# Swapping residues in a nanobody against a DUF1874 domain-containing protein

The target is a DUF1874 domain-containing protein: MKYLLNSAVITTPGVYEYRLITPKQAREWYSNDVISTIGYEETASALSLLLGHPVAVNRITIKMNRGDEALVFRLVLPPGSPRIDPKDKGQIMQHVNAGHWELGLLRKIGE

The starting nanobody, numbered sequentially rather than by an antibody scheme: QVQLVESGGGLVQAGGSLRLSCAASGLSFRVFSVGWFRQAPGKEREFVAAILDDGSTKYADSVKGRFTISRDNSKNTQYLQMNSLKPEDTAVYYCAALFGDGGFSPARVNYWGQGTQVTVSS

Backbone model:
């Protein structure tokens, strides 16, 4: 299974590979069968622009099995930045426009 | 709070050169495809040149071999070097930024500059 995650929080024990990827690599990885776990509309909108495909809001809990992959979107704020209210329109997009984020590919390779 | 600011436009004789600059604030050219469109009086905006987010470049056929696009990510600035200018190049030139590389039509642009006039006299 393939997922979209808004954090590199591992929900089940196991052996994982994680590496940073570019937006181009993320777009090449993305497919119709990717399941969103993105909980906020502005995050989903930002990812839709980055990926070039619609991303749905879908507040679900997932368990990754061996062979599952996830694209992880993570904000990386400059030091001293105030906390973001994820419901405040404009804050996430402001950071997306400024490049204050990273994309990673997470793969579960063992139990 | 996104701003794209063009500079370097002006009046130039046919056959001459100009260099346009576009400085960005509130967005990073590292993560956007960036480029230039132009609009002559009475015409629609047309694509001129772009640097995609992977660093590759695209040019309109009418400017290939004469125009060169570049960027300096440390200065968050892109440049359009325009050589061998023709009267047909007379237009307002707009800096543009968009996510991805899918089609360079005005409808796909996320952010526009205010424009800078380029006039090529014969």
């Amino acid at each position: 299974m393939k997922y979209l995650l808004n954090s590199a929080v591992i929900t089940t024990p196991g052996v994982y590979e994680y590496r940073l990827i570019t937006p181009k690599q993320a777009r090449e990885w993305y497919s119709n069968d990717v399941i969103s776990t993105i909980g906020y509309e502005e995050t989903a909108s930002a990812l839709s622009l980055l990926l070039g495909h619609p991303v749905a809001v879908n507040r679900i809990t997932i368990k990754m099995n061996r062979g599952d992959e996830a694209l992880v979107f993570r904000l990386v704020l400059p030091p001293g930045s105030p906390r973001i209210d994820p419901k405040d329109k404009g804050q996430i997009m402001q950071h997306v426009n400024a490049g204050h984020w990273e994309l990673g590919l997470l793969r579960k390779i063992g139990e | 709070q996104v701003q794209l600011v063009e500079s370097g436009g002006g009046l130039v004789q046919a056959g001459g050169s100009l260099r346009l600059s576009c400085a960005a604030s509130g967005l990073s050219f590292r993560v956007f495809s960036v480029g230039w469109f132009r609009q002559a009086p009475g015409k629609e905006r047309e694509f001129v040149a772009a640097i995609l987010d992977d660093g590759s470049t695209k040019y309109a056929d009418s400017v290939k071999g004469r125009f060169t696009i570049s960027r300096d990510n440390s200065k968050n600035t892109q440049y359009l070097q325009m050589n061998s200018l023709k009267p047909e190049d007379t237009a307002v030139y707009y800096c543009a930024a968009l996510f991805g590389d899918g089609g360079f039509s005005p409808a796909r642009v996320n952010y526009w500059g205010q424009g800078t006039q380029v006039t090529v006299s014969s």

All structures and binding changes here are a computational model's predictions, not measurements.

## Trial 1: D101L

For the D101L swap in CDR3, the predicted verdict is a greatly improved binder, which becomes the reference, the best design so far. The starting nanobody cannot be placed reliably on the target. In the variant, L101 rests against target R27 and G52 and forms a backbone-to-backbone hydrogen bond with target L49. Leucine probably suits this spot because it can be buried without the cost of stripping water from a charge.

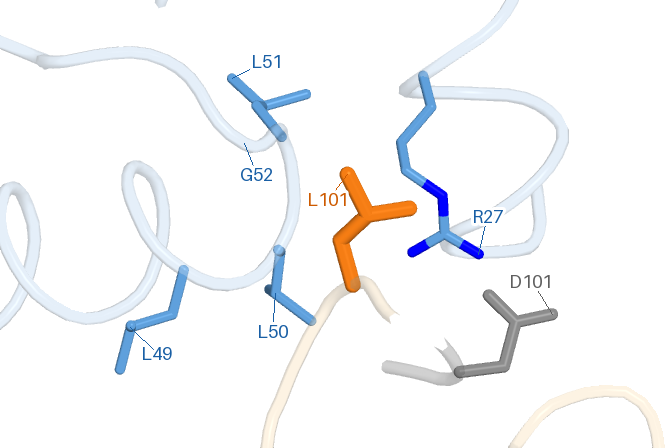
D101L near target R27, L49, L50, L51 and G52, with the old binder laid onto the new pose (old side chain gray, new orange, target residues blue). Dashes in these pictures mark polar contacts in a single prediction; the discussion ignores those that don't recur across predictions.

## Trial 2: F32G

With F32G in CDR1, predicted binding strength is far lower than for the reference. Binder F32 lies against target N97, whereas the glycine variant has no dependable pose. Losing the ring likely removes a supporting surface, and glycine may also loosen the loop. F32 stays.

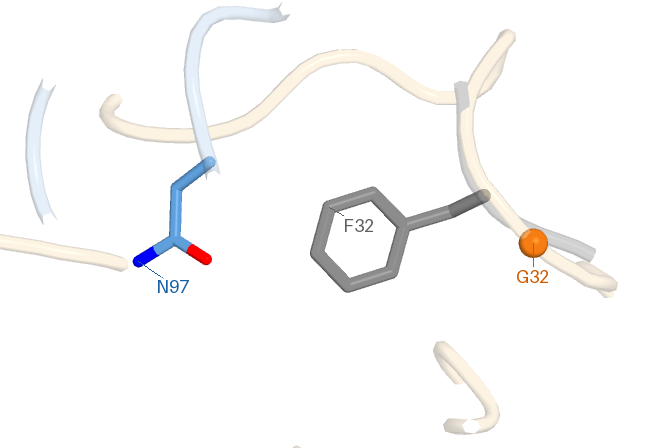
F32G near target N97, with the variant laid onto the earlier design's pose.

## Trial 3: N110Q

The binder with N110Q in CDR3 is a stronger predicted hit than the reference, and replaces it. N110 has no lasting contact with the target, while Q110 just grazes target L49. Glutamine's extra methylene may supply the reach, though so light a contact explains the gain only in part.

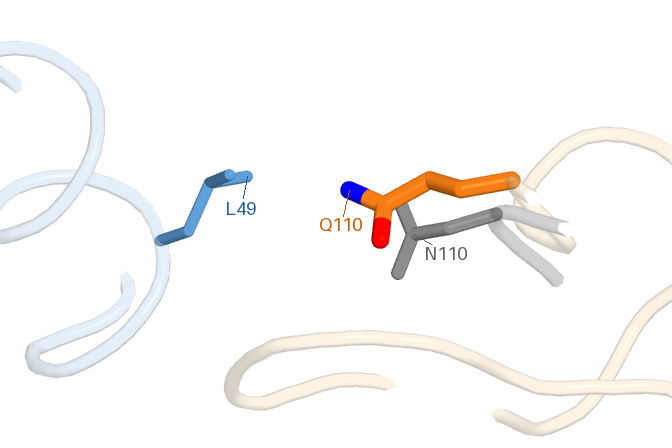
N110Q beside target L49.

## Trial 4: D53T

With D53T in CDR2, modelled binding falls far short of the reference. Binder D53 forms a salt bridge with target R27, and the threonine variant cannot be positioned with confidence. A neutral side chain cannot pair charges with arginine, which plausibly accounts for the loss. D53 is kept.

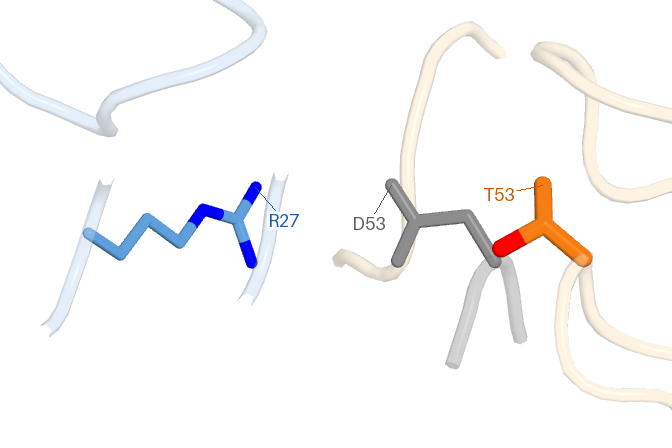
D53T beside target R27.

## Trial 5: Y111H

For Y111H in CDR3, the computed verdict is an impaired binder, so the reference stands. Binder Y111 both hydrogen-bonds to target N97 and leans on it, but H111 holds no consistent contact. Histidine can form hydrogen bonds too, so its shorter reach is the likelier problem.

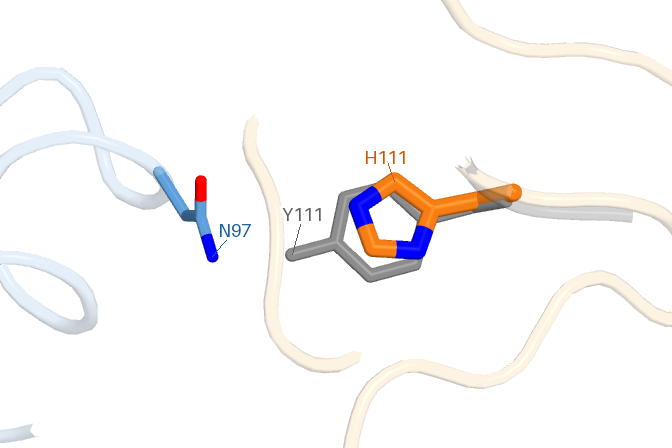
Y111H beside target N97.

## Trial 6: Y111L

With Y111L, expected binding strength is far below that of the reference. Where tyrosine engages target N97, leucine offers neither a hydroxyl nor a flat ring, and no convincing complex emerges. Together with the histidine result, this suggests that the position benefits from a long aromatic side chain with a polar tip. Y111 stays.

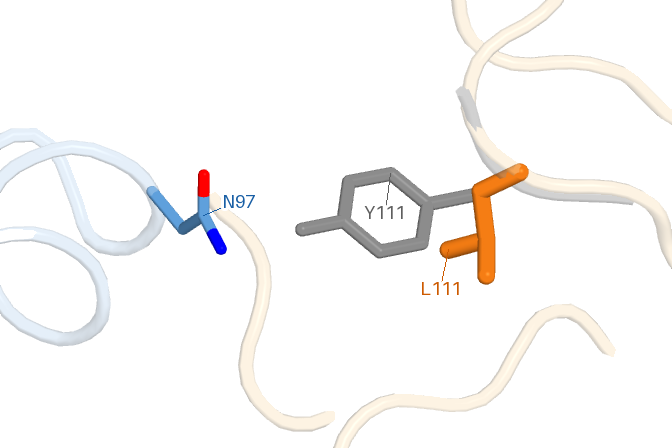
Y111L near target N97, with the variant laid onto the earlier design's pose.

## Trial 7: S28T, G103D and V109F

The binder with S28T in CDR1 and G103D and V109F in CDR3 is a stronger predicted hit, and all three swaps enter the reference. Like the serine before it, T28 sits against target A98 and shares a backbone hydrogen bond with target N97. Binder positions 103 and 109 have no persistent target contact before or after. The contacts therefore leave the gain unexplained, and no single swap can take the credit.

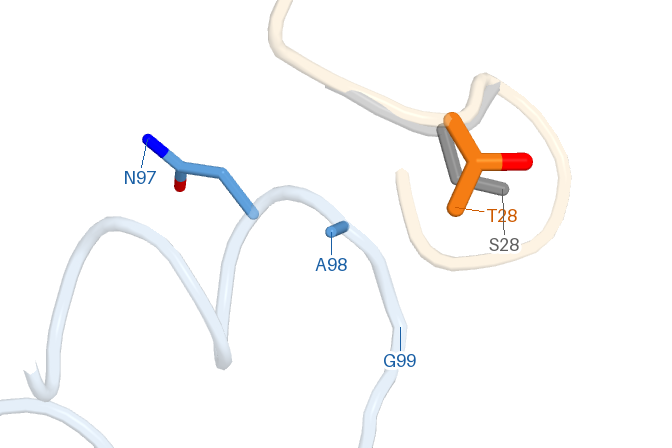
S28T beside target N97, A98 and G99.

## Trial 8: D53N, L101W and Y111W

With D53N, L101W and Y111W, predicted binding underperforms the reference by a wide margin, and the swaps are dropped. In the reference, D53 pairs with target R27, L101 contacts target R27, G52 and L49, and Y111 hydrogen-bonds to target N97. The variant has no reliable pose. The lost charge or either bulky tryptophan could be responsible, and this trial cannot separate them.

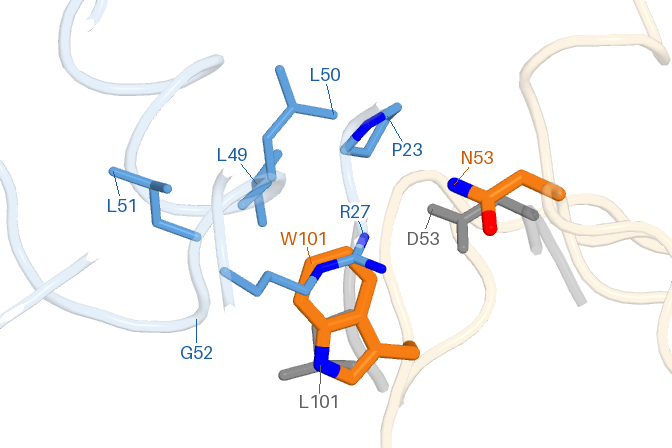
L101W and D53N near target P23, R27, L49, L50, L51 and G52, with the variant laid onto the earlier design's pose.

## Trial 9: G26N

For G26N in CDR1, the predicted verdict is a roughly equivalent binder, and the reference keeps G26. Both glycine and asparagine only brush target N97. The neighbouring binder residue L27 stops packing against N97, which suggests that this contact can be lost at little net cost.

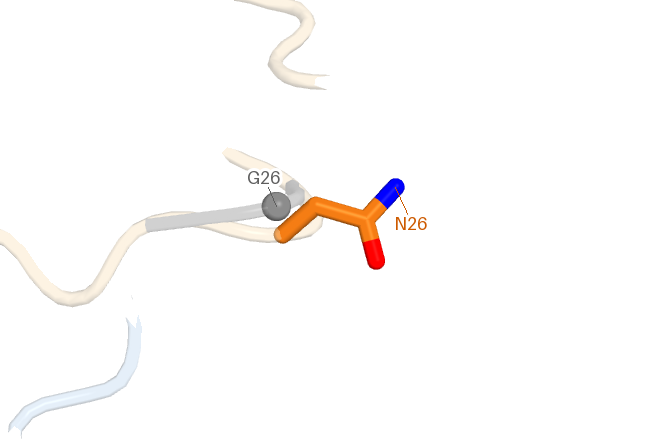
G26N, with no target residue close enough to be drawn.

## Trial 10: G26S, F99L and G100F

With G26S in CDR1 and F99L and G100F in CDR3, computed binding strength is far lower than for the reference, so none is kept. S26 skims target N97 as glycine does. Binder F99 nestles among target A46, L49, L50, V96 and W101, a hydrophobic patch, and the smaller L99 loses A46 and W101. Binder G100 lightly touches target R27, L49 and L50, while F100 presses on target R27 and G52.

Elsewhere, binder D54 gains a salt bridge to target K24, and binder Q110 settles against target L49. However, binder L27, R30 and L101 lose their contacts with target N97, G99 and R27, respectively. An underfilled patch or crowding by F100 may outweigh the gains, though neither is tested alone.

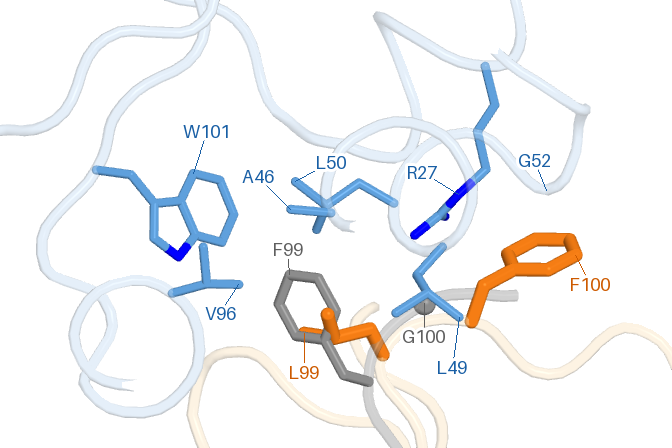
F99L and G100F among target R27, A46, L49, L50, G52, V96 and W101.

## Trial 11: V31I

The binder with V31I in CDR1 is a weaker predicted hit than the reference. Both side chains rest on target G99 and W101, but the variant loses the hydrogen bond from binder R30 to the backbone of target G99. The extra carbon may nudge the loop enough to break its neighbour's bond. V31 stays.

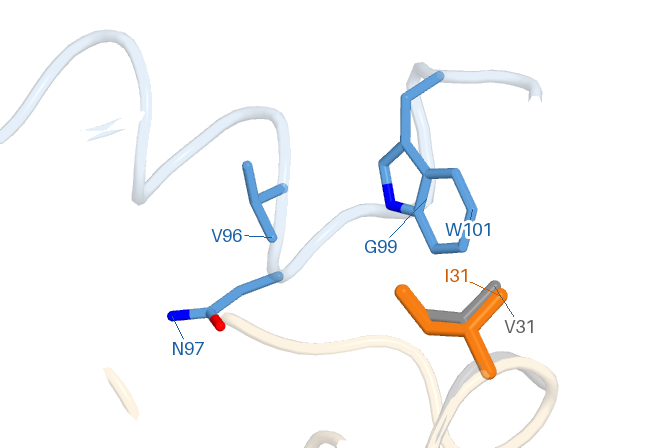
V31I beside target V96, N97, G99 and W101.

## Trial 12: D53Y

The D53Y variant's modelled binding trails far behind the reference, which is retained. Tyrosine lies against target P23 and hydrogen-bonds to target R27, but the aspartate's salt bridge to R27 is gone. As with threonine, the missing charge is the likely cause, and a neutral hydrogen bond seems a poor substitute.

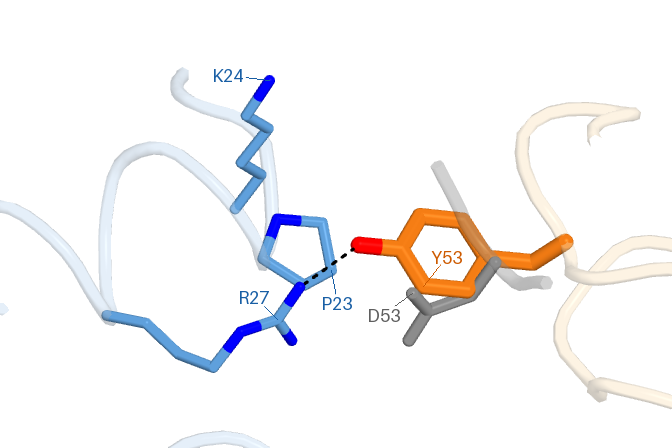
D53Y beside target P23, K24 and R27.

## Trial 13: D54Q

For D54Q in CDR2, the computed verdict is a severely impaired binder, and D54 stays. The aspartate makes only glancing contact with target K24, yet the glutamine variant has no trustworthy placement. Direct contact hardly explains so large a drop. Charges act over a distance, so attraction to target K24 and R27 may be what is lost.

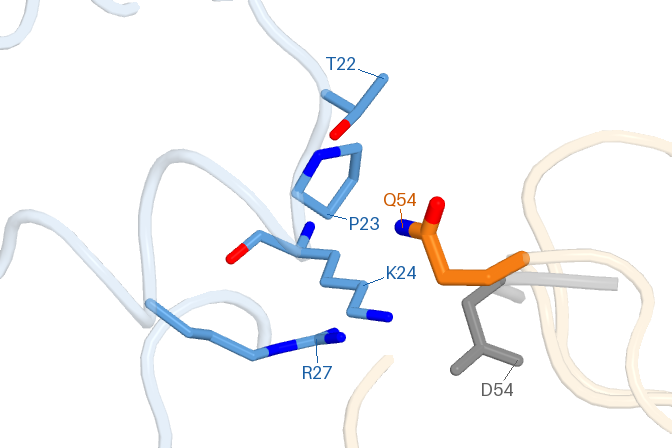
D54Q near target T22, P23, K24 and R27, with the variant laid onto the earlier design's pose.

## Trial 14: F32S

With F32S, predicted binding strength is much lower than for the reference, so F32 is kept. Serine gives up the ring's contact with target N97 and finds no steady replacement. Binder F99 now reaches N97, while binder V31 comes away from target G99. Along with the glycine result, this suggests that the ring helps hold CDR1 against the target.

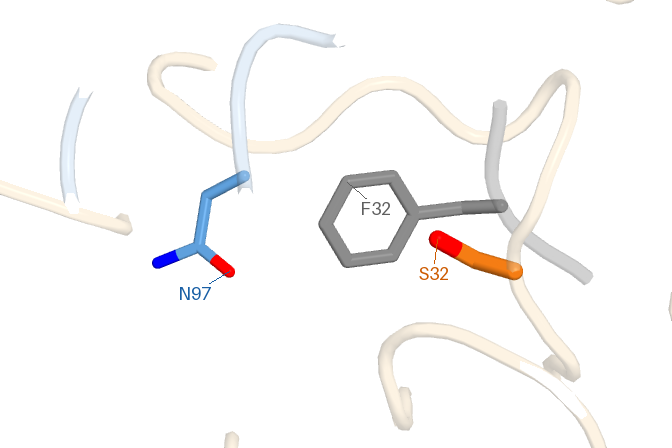
F32S beside target N97.

## Trial 15: D54Y

The binder with D54Y is a far weaker predicted hit than the reference and is set aside. Replacing the aspartate that grazes target K24 again leaves no dependable pose. Glutamine and tyrosine differ in shape but are both neutral and larger than aspartate, so lost charge, added bulk or both could explain the two results.

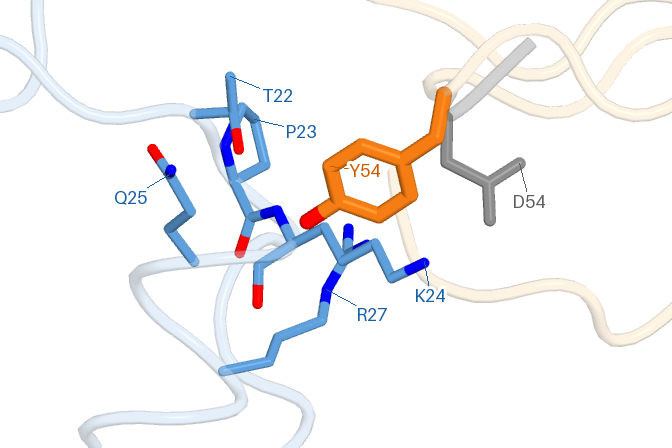
D54Y near target T22, P23, K24, Q25 and R27, with the variant laid onto the earlier design's pose.

## Trial 16: R30F, F32Y and G100R

With R30F, F32Y and G100R, expected binding greatly underperforms the reference, and none is carried forward. In the reference, R30 hydrogen-bonds to the backbone of target G99, F32 rests on target N97, and G100 skirts target R27, L49 and L50. The variant cannot be placed with confidence. F30 lacks a side-chain hydrogen-bond donor, Y32 adds a hydroxyl, and R100 could bring bulk and positive charge near target R27. Any of these might contribute.

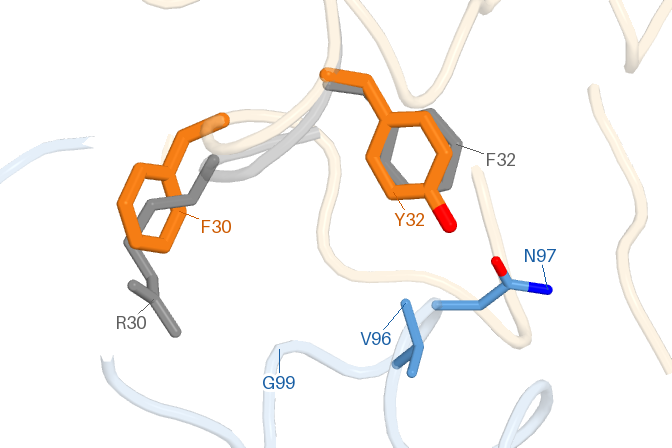
R30F and F32Y near target V96, N97 and G99, with the variant laid onto the earlier design's pose.

## The final design and what the target favors

The best design overall comes from trial 7 and carries S28T, D101L, G103D, V109F and N110Q: QVQLVESGGGLVQAGGSLRLSCAASGLTFRVFSVGWFRQAPGKEREFVAAILDDGSTKYADSVKGRFTISRDNSKNTQYLQMNSLKPEDTAVYYCAALFGLGDFSPARFQYWGQGTQVTVSS

It is predicted to bind far better than the start, with moderate confidence in the modelled interface.

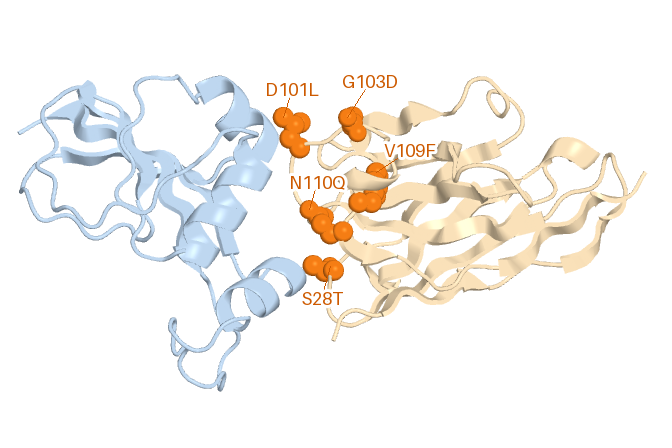
The whole final complex, with the target pale blue, the binder pale orange and the side chains that differ from the start as orange spheres.

In CDR3, the predictions favor hydrophobic side chains at binder positions 99 and 101. F99 covers the patch formed by target A46, L49, L50, V96 and W101, although it is never swapped alone. Leucine at binder position 101, against target R27 and G52, gives the largest predicted gain. Glutamine is also preferred to asparagine at binder position 110.

In CDR2, they favor aspartates facing the target's basic residues, with D53 bridging to target R27 and D54 near target K24. Along the target's N97 to G99 stretch, they favor a phenylalanine ring at binder position 32, a hydrogen-bonding tyrosine at 111 and a compact valine at 31, with binder T28 and R30 bonding to the target backbone.

The predictions argue against neutralizing binder D53 or D54, shrinking F32 or Y111, and enlarging V31. Bulky replacements for binder G100 are also suspect, though they appear only alongside other swaps.